A nanobody at the helix ends of an NAD(P)H-binding protein

A lone cysteine sits where a helix of this target gives way to a loop, with small hydrophobic residues nearby and charged ones around them. The target is an NAD(P)H-binding protein from Gammaproteobacteria, possibly just one domain of it, and the binder is a 117-residue nanobody. All structures and binding effects here come from computer prediction, not laboratory tests.

Target sequence: MKRVLILGATGQIAQWVALDLGQHADVQQTLLLRNPRKLSGREPANAQVVIGDVLDKKLLRQVMVGQDIVYANLIGEDLDKQARAIIAAMQACGVHRLVFVLSLGADFGAP

Starting nanobody: QVQLQESGGGLVQPGGSLRLSCAASGSTVRGNVVGWYRQAPGKQREPVAISARDGDAYYAEPVKGRFTISRDNAQNKVYLQMNSLKPEDTAVYYCWLRRSGYDDSSWGQGTQVTVSS

Predicted complex (target, then binder):
């Protein structure tokens, strides 16, 4: 069982990643997003949705514990602040695998 | 090699309590991330309680307020106090440790907890 934390889950790339992972029975997903209406009930069956902000330090650590990999598709301002918050939480919670994608339109990060 | 040995599992009635113990060797508990996972019949292994490197504790929602993780750094042990046990807590409980700066996890062999009338 792989446990995946998806940050920025309302971004287009993050939604595509979540749908693809939803086809895998050996994966459990946690989706952190600020606005649940953007999903409109389309979340995969293997996903738990958590409402909140990456910059909420306590919440981020709560969703981070027990994860095997973090997938971060972050959009907007304060990207460096968000990245630092993610790295700090990963260090505190012992998570060492990160896929970090800066959404600049059609830019898709390689694994 | 990091080795983890659980003890303290058993059969208990609903509403009862158990205390699980995990003895670590080959690595310290202090400074590392440690915790407990469980696997119920027909389900995937899931985190139950995790102590971050700074000692803050985080709990899965179904066990919040009932379970408490703790450390004894001097004896190199991790504990899980389980109160107000329910039949849905029935599972094999695994001690877990992930060393700072390493990508792999260490697991115990598991101890069975059964909550049944």
């Amino acid at each position: 069982m792989k446990r995946v934390l998806i940050l920025g889950a309302t971004g287009q790339i993050a939604q595509w990643v979540a749908l693809d992972l939803g086809q895998h029975a050996d994966v459990q997903q946690t989706l952190l997003l600020r606005n649940p209406r953007k999903l409109s009930g389309r979340e995969p069956a293997n996903a738990q949705v958590v409402i909140g902000d990456v910059l909420d330090k306590k919440l981020l650590r709560q969703v981070m514990v027990g994860q095997d990999i973090v997938y971060a598709n972050l959009i907007g301002e304060d990207l460096d602040k968000q990245a630092r918050a993610i790295i700090a939480a990963m260090q505190a919670c012992g998570v060492h695998r990160l896929v970090f994608v800066l959404s600049l339109g059609a830019d898709f990060g390689a694994p | 090699q990091v080795q983890l040995q659980e003890s303290g599992g058993g059969l208990v009635q609903p509403g009862g309590s158990l205390r699980l113990s995990c003895a670590a060797s080959g690595s310290t508990v202090r400074g590392n991330v440690v915790g407990w996972y469980r696997q119920a019949p027909g389900k995937q292994r899931e985190p139950v309680a995790i102590s971050a490197r700074d000692g803050d504790a985080y709990y899965a929602e179904p066990v919040k307020g009932r379970f408490t993780i703790s450390r004894d750094n001097a004896q190199n042990k991790v504990y899980l106090q389980m109160n107000s046990l329910k039949p849905e807590d029935t599972a094999v409980y695994y001690c877990w440790l992930r060393r700072s700066g390493y990508d792999d996890s260490s697991w115990g062999q598991g101890t069975q907890v059964t909550v049944s009338s």

Numbering runs sequentially along each chain, without an antibody scheme. At the start, the binder's V33 in CDR1 rests on that cysteine, C93. CDR2 covers the target's R61, Q62, V65 and A92, CDR3 reaches D68, G94, H96 and R97, and the framework meets M1 and R3. Each trial alters the running best, and all changes are to the binder.

With D103T in CDR3, this binder is predicted to grip the target better. The aspartate lay against the target's R97 without a salt bridge, while threonine leans on H96, and the binder's Y102 loses its backbone hydrogen bond to that histidine. An unpaired charge is costly to shield from water, which may favor the neutral side chain. The change is kept.

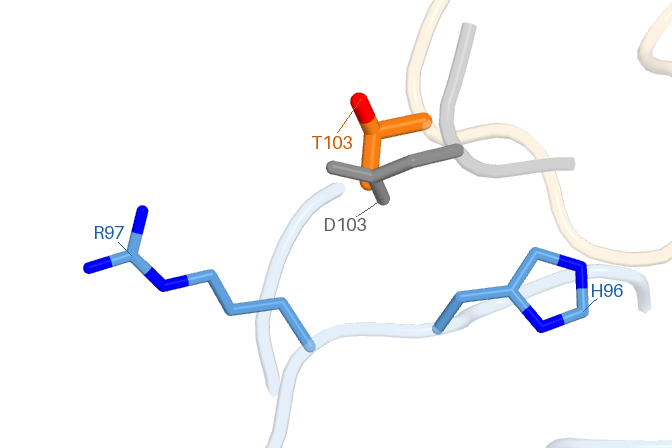
D103T beside the target's H96 and R97, with the old side chain gray, the new one orange and target residues blue. Throughout, dashed lines are the polar contacts of just the one model drawn; the description keeps to bonds found in a majority of the models.

With Y58F in place in CDR2, predicted binding falls. Both rings lie across the target's R61, Q62 and V65, but only tyrosine hydrogen-bonds to R61. Its hydroxyl seems useful on this partly polar surface, and Y58 stays.

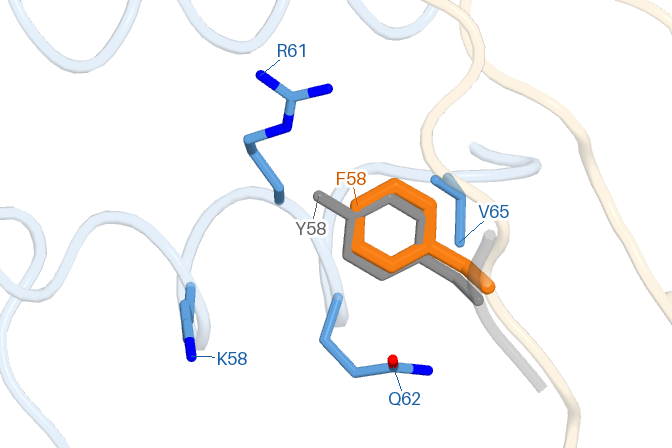
Y58F with the target's K58, R61, Q62 and V65.

Following Y59A next door, the modelled complex is less stable. The tyrosine had no steady target contact. Alanine's backbone bonds to the target's Q62, and nearby binder residues gain contacts with G66, A92 and C93. In CDR3, however, R98 loses its salt bridge to the target's D68 and its bond to Q67, and G101 lets go of H96. The ring may support the binder's overall seating, and it is retained.

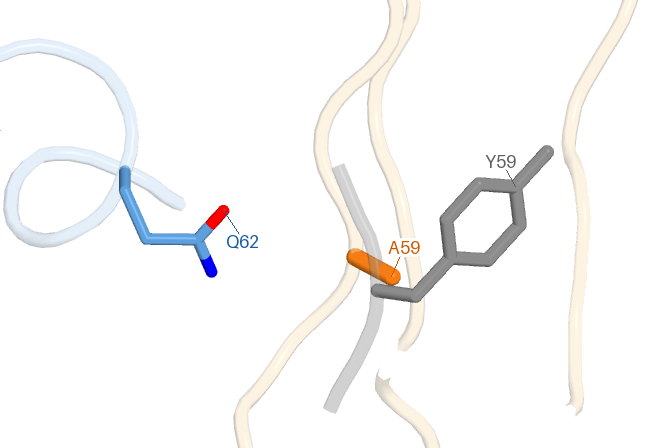
Y59A near the target's Q62.

The A52T/S100N variant is predicted to bind more strongly than the running best. In CDR2, alanine only grazed the target's A92, whereas threonine nestles against A92 and C93. In CDR3, asparagine brushes the target's H96 as serine did, and Q91 too. Better filling at 52 is a plausible reason, though neither change is tested alone. Both carry forward.

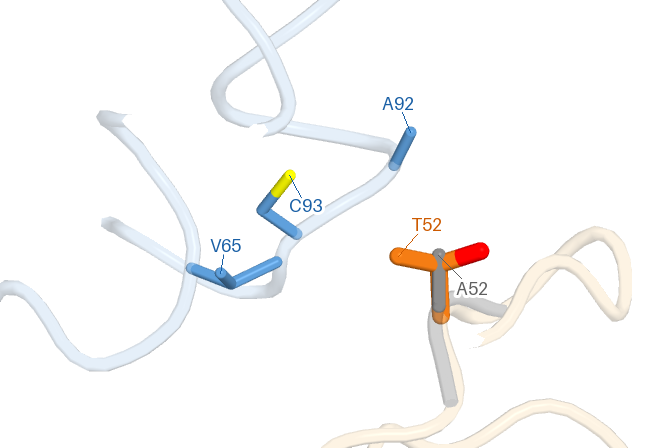
A52T among the target's V65, A92 and C93.

With Y58Q/R98T/N100T, predicted binding goes down sharply. The model cannot place this variant reliably, so its contacts are unknown. It gives up the ring over the target's R61, Q62 and V65, and the arginine that paired with D68 and bonded to the backbone of Q67 and G94. Either loss could outweigh that of the lightly engaged N100, but the trial cannot separate them. None is kept.

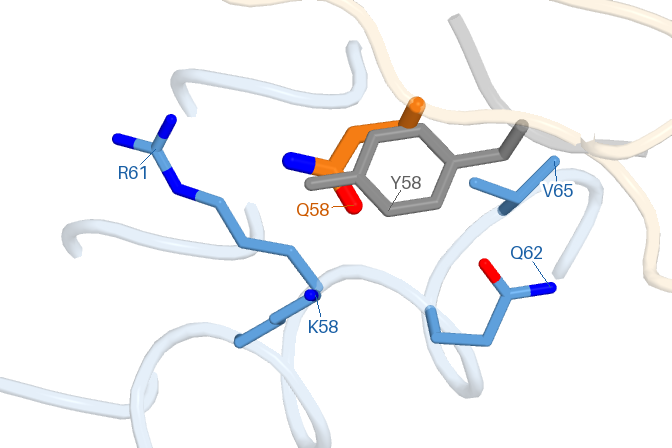
Y58Q with the target's K58, R61, Q62 and V65.

Carrying T28P/Y59F, the binder is expected to bind like the running best. Position 28 in CDR1 makes no steady contact either way. Y59 only skimmed the target's Q62, and F59 bonds to it through the backbone, which needs no particular side chain. Unlike alanine, phenylalanine preserves the ring, perhaps explaining why it is tolerated. The running best stands.

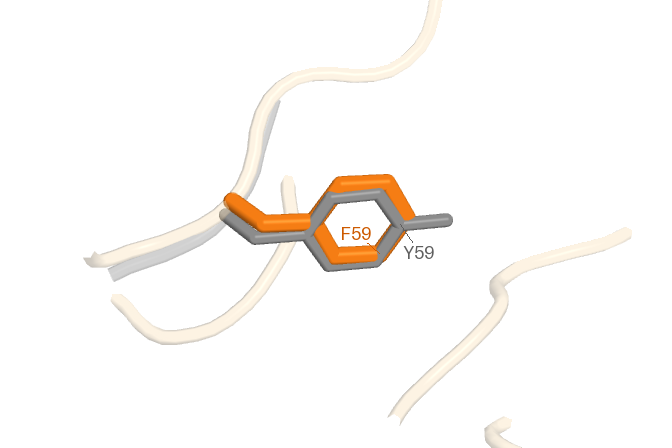
Y59F, with no target residue close enough to draw.

With R30S/Y59F, the predicted grip is about the same. Neither arginine nor serine at CDR1 position 30 steadily meets the target, and F59 makes the same backbone bond to Q62. That CDR1 charge appears dispensable, but the pair is not adopted.

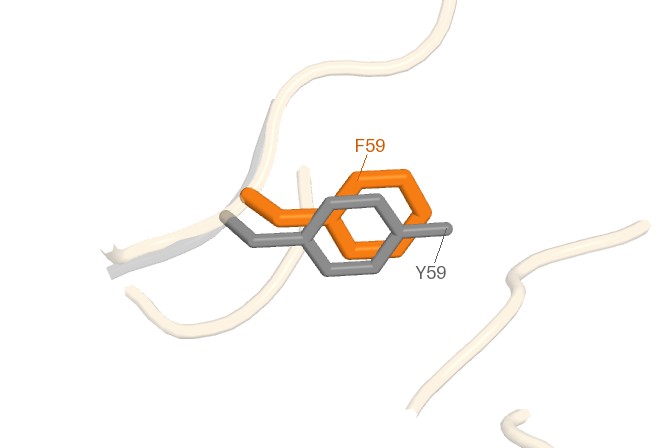
Y59F, shown without any target residues.

With I50V/D54L in place in CDR2, computed binding falls steeply, and no dependable arrangement emerges. I50 touched the target's V65, and D54 formed a salt bridge with R61. Valine has less reach and leucine cannot pair with a charge, so either could be responsible. Both are discarded.

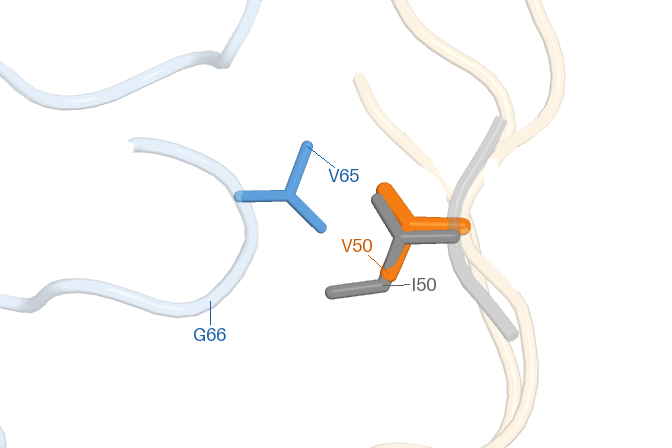
I50V near the target's V65 and G66.

Following D56Y/T103E, the predicted complex is less stable. In CDR2, position 56 trades a salt bridge with the target's R61 for ring contact with R61 and Q62. E103 stays against H96 and gains a salt bridge to R97, which threonine merely touched. Amid other shifts, the binder's Y58 slips off R61 and R98 loses its bond to Q67. The new charge pair apparently cannot offset the losses, and the variant is dropped.

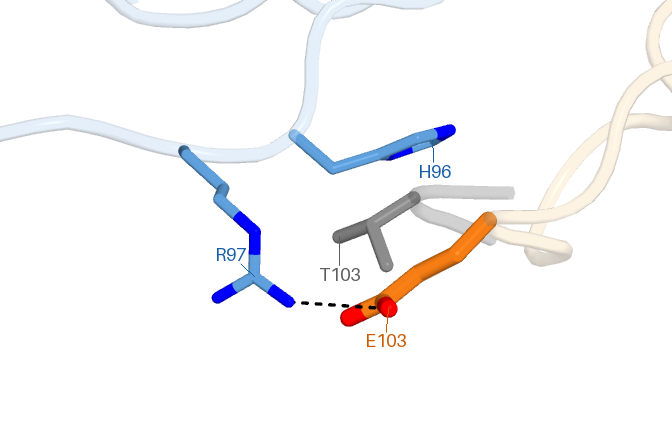
T103E beside the target's H96 and R97.

The R99S variant is predicted to bind less strongly than the running best. Both side chains only brush the target's H96, so direct contact explains little. The surrounding CDR3 contacts shift, however: G101 and T103 release H96, while R98 and Y102 pick it up. R99 may help shape the loop, and it stays.

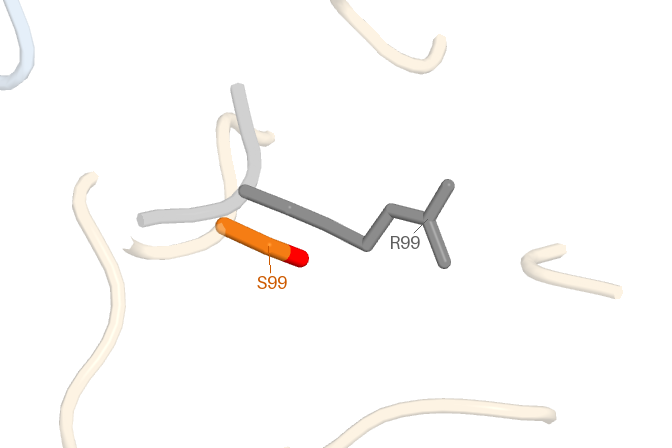
R99S, with no target residue within drawing range.

With V29I/R30S/Y59F, predicted binding stays put. Positions 29 and 30 lack steady target contacts before and after, and F59 again turns a glancing touch on Q62 into a backbone bond. This stretch of CDR1 seems to have little influence, and the running best is unchanged.

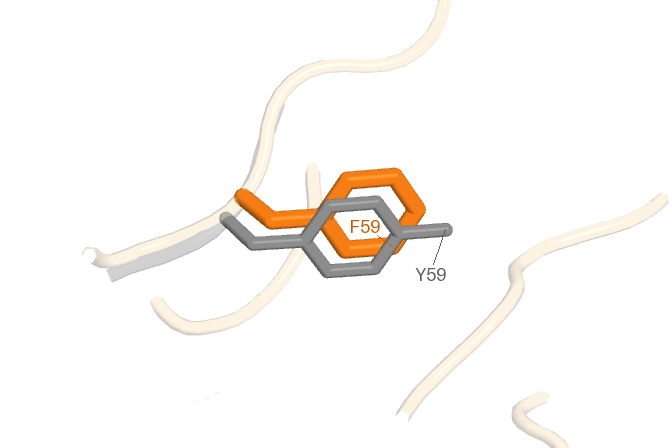
Y59F in this variant, with no target residue near enough to show.

Carrying T28P/I50F/D56E, the binder is predicted to bind better than the running best. Phenylalanine extends isoleucine's contact with the target's V65 onto G66, where the absence of a side chain leaves room for a ring. Glutamate preserves the salt bridge to R61, and P28 makes no steady contact. The binder's Y59 gains the backbone bond to Q62, while T52 leaves C93. Broader coverage by F50 is an appealing explanation, but it is not isolated. All three changes are kept.

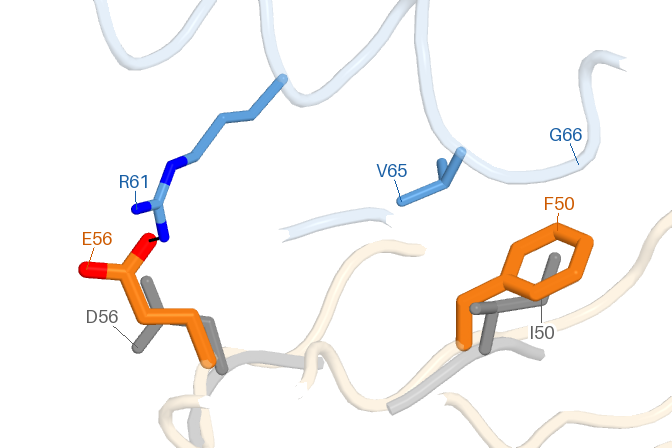
I50F and D56E with the target's R61, V65 and G66.

With V33N/G101S, the predicted grip is far worse, and the binder's position becomes uncertain. V33 offered a nonpolar surface to the target's C93, which polar asparagine would probably suit less well. G101 bonded to H96 through its backbone, and serine might restrict the loop shape that allowed this. The cause is unresolved, and neither change survives.

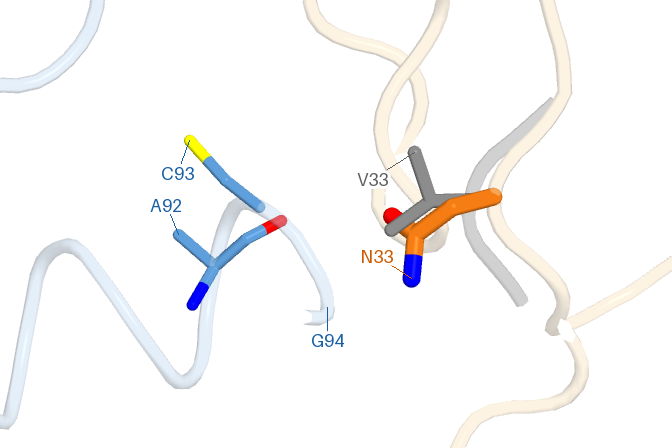
V33N near the target's A92, C93 and G94.

With F50M/N100G in place, modelled binding falls a long way. Methionine reaches the target's V65 but not G66, and glycine skims H96 much as asparagine did. So small a contact difference hardly explains the drop. Losing a rigid ring and loosening CDR3 might both contribute, and the pair is set aside.

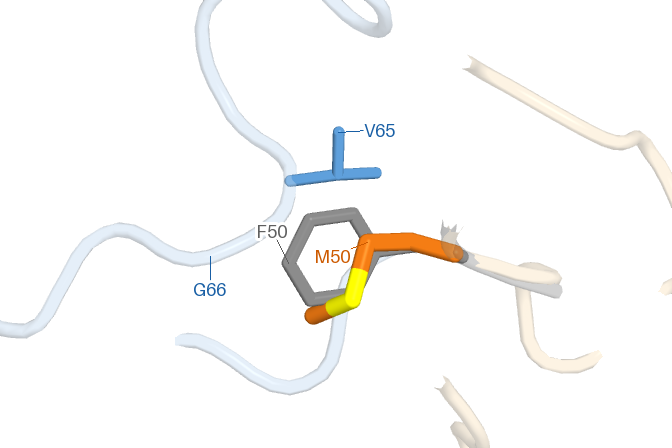
F50M beside the target's V65 and G66.

Following D54G/Y58L/T103H, the computed complex is much less stable. Glycine gives up the salt bridge to the target's R61, leucine touches the same residues as tyrosine, and histidine adds contact with H96 and a hydrogen bond to R97. The binder's Y37 bonds to the G66 backbone, but T52 and R53 lose their close fit against A92. A weakened CDR2 plausibly outweighs the gains, and the changes are dropped.

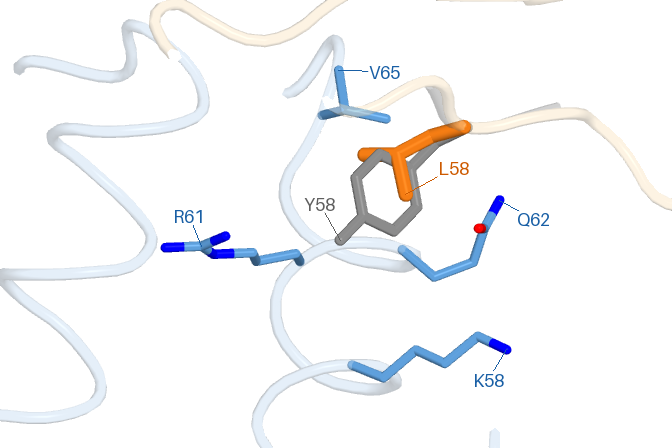
Y58L with the target's K58, R61, Q62 and V65.

The T52L variant is predicted to bind far less strongly than the running best. Threonine sat against the target's A92, whereas leucine reaches to V65 and C93. The binder's R53 then loses its snug contact with A92, and Y58 comes off V65. Leucine seems too bulky here, displacing its neighbors, so T52 remains.

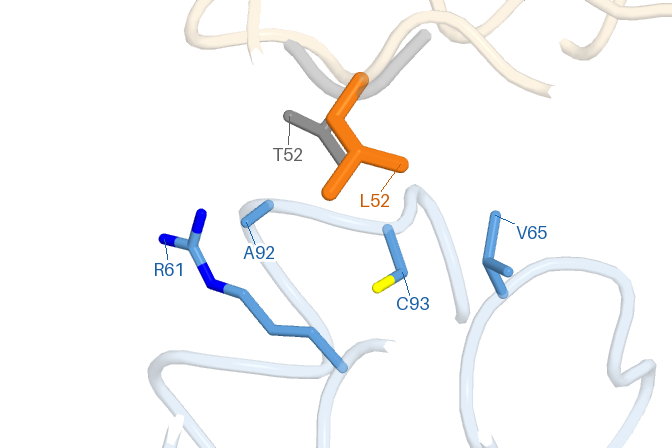
T52L among the target's R61, V65, A92 and C93.

With Y59H/R98G/N100T, predicted binding goes down heavily, leaving no trustworthy geometry. Y59 had bonded to the target's Q62 through its backbone, and N100 only grazed H96. Glycine at 98 removes the side chain that held D68, Q67 and G94, making it a natural suspect. Yet both variants lacking R98 also carry N100T, so the blame stays unassigned. The variant is not kept.

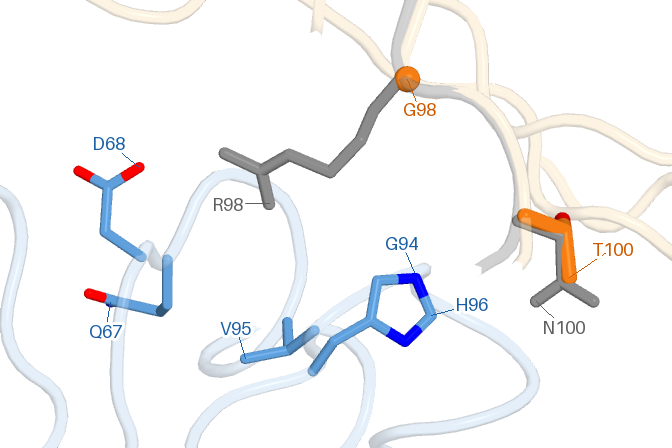
R98G and N100T, laid onto the earlier design's pose, with the target's Q67, D68, G94, V95 and H96.

The best design overall is T28P/I50F/A52T/D56E/S100N/D103T. It is predicted to bind far better than the start, with moderate confidence in the modelled interface.

Final nanobody: QVQLQESGGGLVQPGGSLRLSCAASGSPVRGNVVGWYRQAPGKQREPVAFSTRDGEAYYAEPVKGRFTISRDNAQNKVYLQMNSLKPEDTAVYYCWLRRNGYTDSSWGQGTQVTVSS

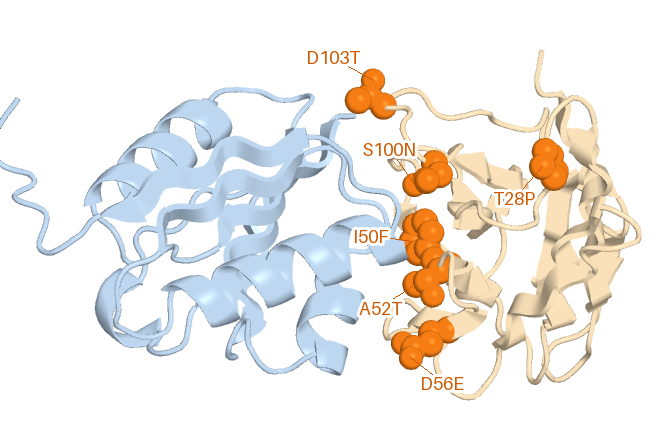
The whole final complex, with the target pale blue, the binder pale orange and side chains that differ from the start as orange spheres.

Against this target, the predictions favor a closely fitted CDR2: phenylalanine at 50 over the target's V65 and G66, compact threonine at 52 against A92, acids at 54 and 56 facing R61, and tyrosine at 58 across R61, Q62 and V65. The favored design also keeps nonpolar V33 on C93, R98 paired with D68, G101 bonded to H96 and neutral threonine at 103 beside R97. Many of these preferences rest on combined changes. Binder positions 28 to 30 look tolerant, but the predictions argue against leucine at 52, losing the hydroxyl at 58, trimming the ring at 59 or the arginine at 99, and giving up existing salt bridges for new contacts elsewhere.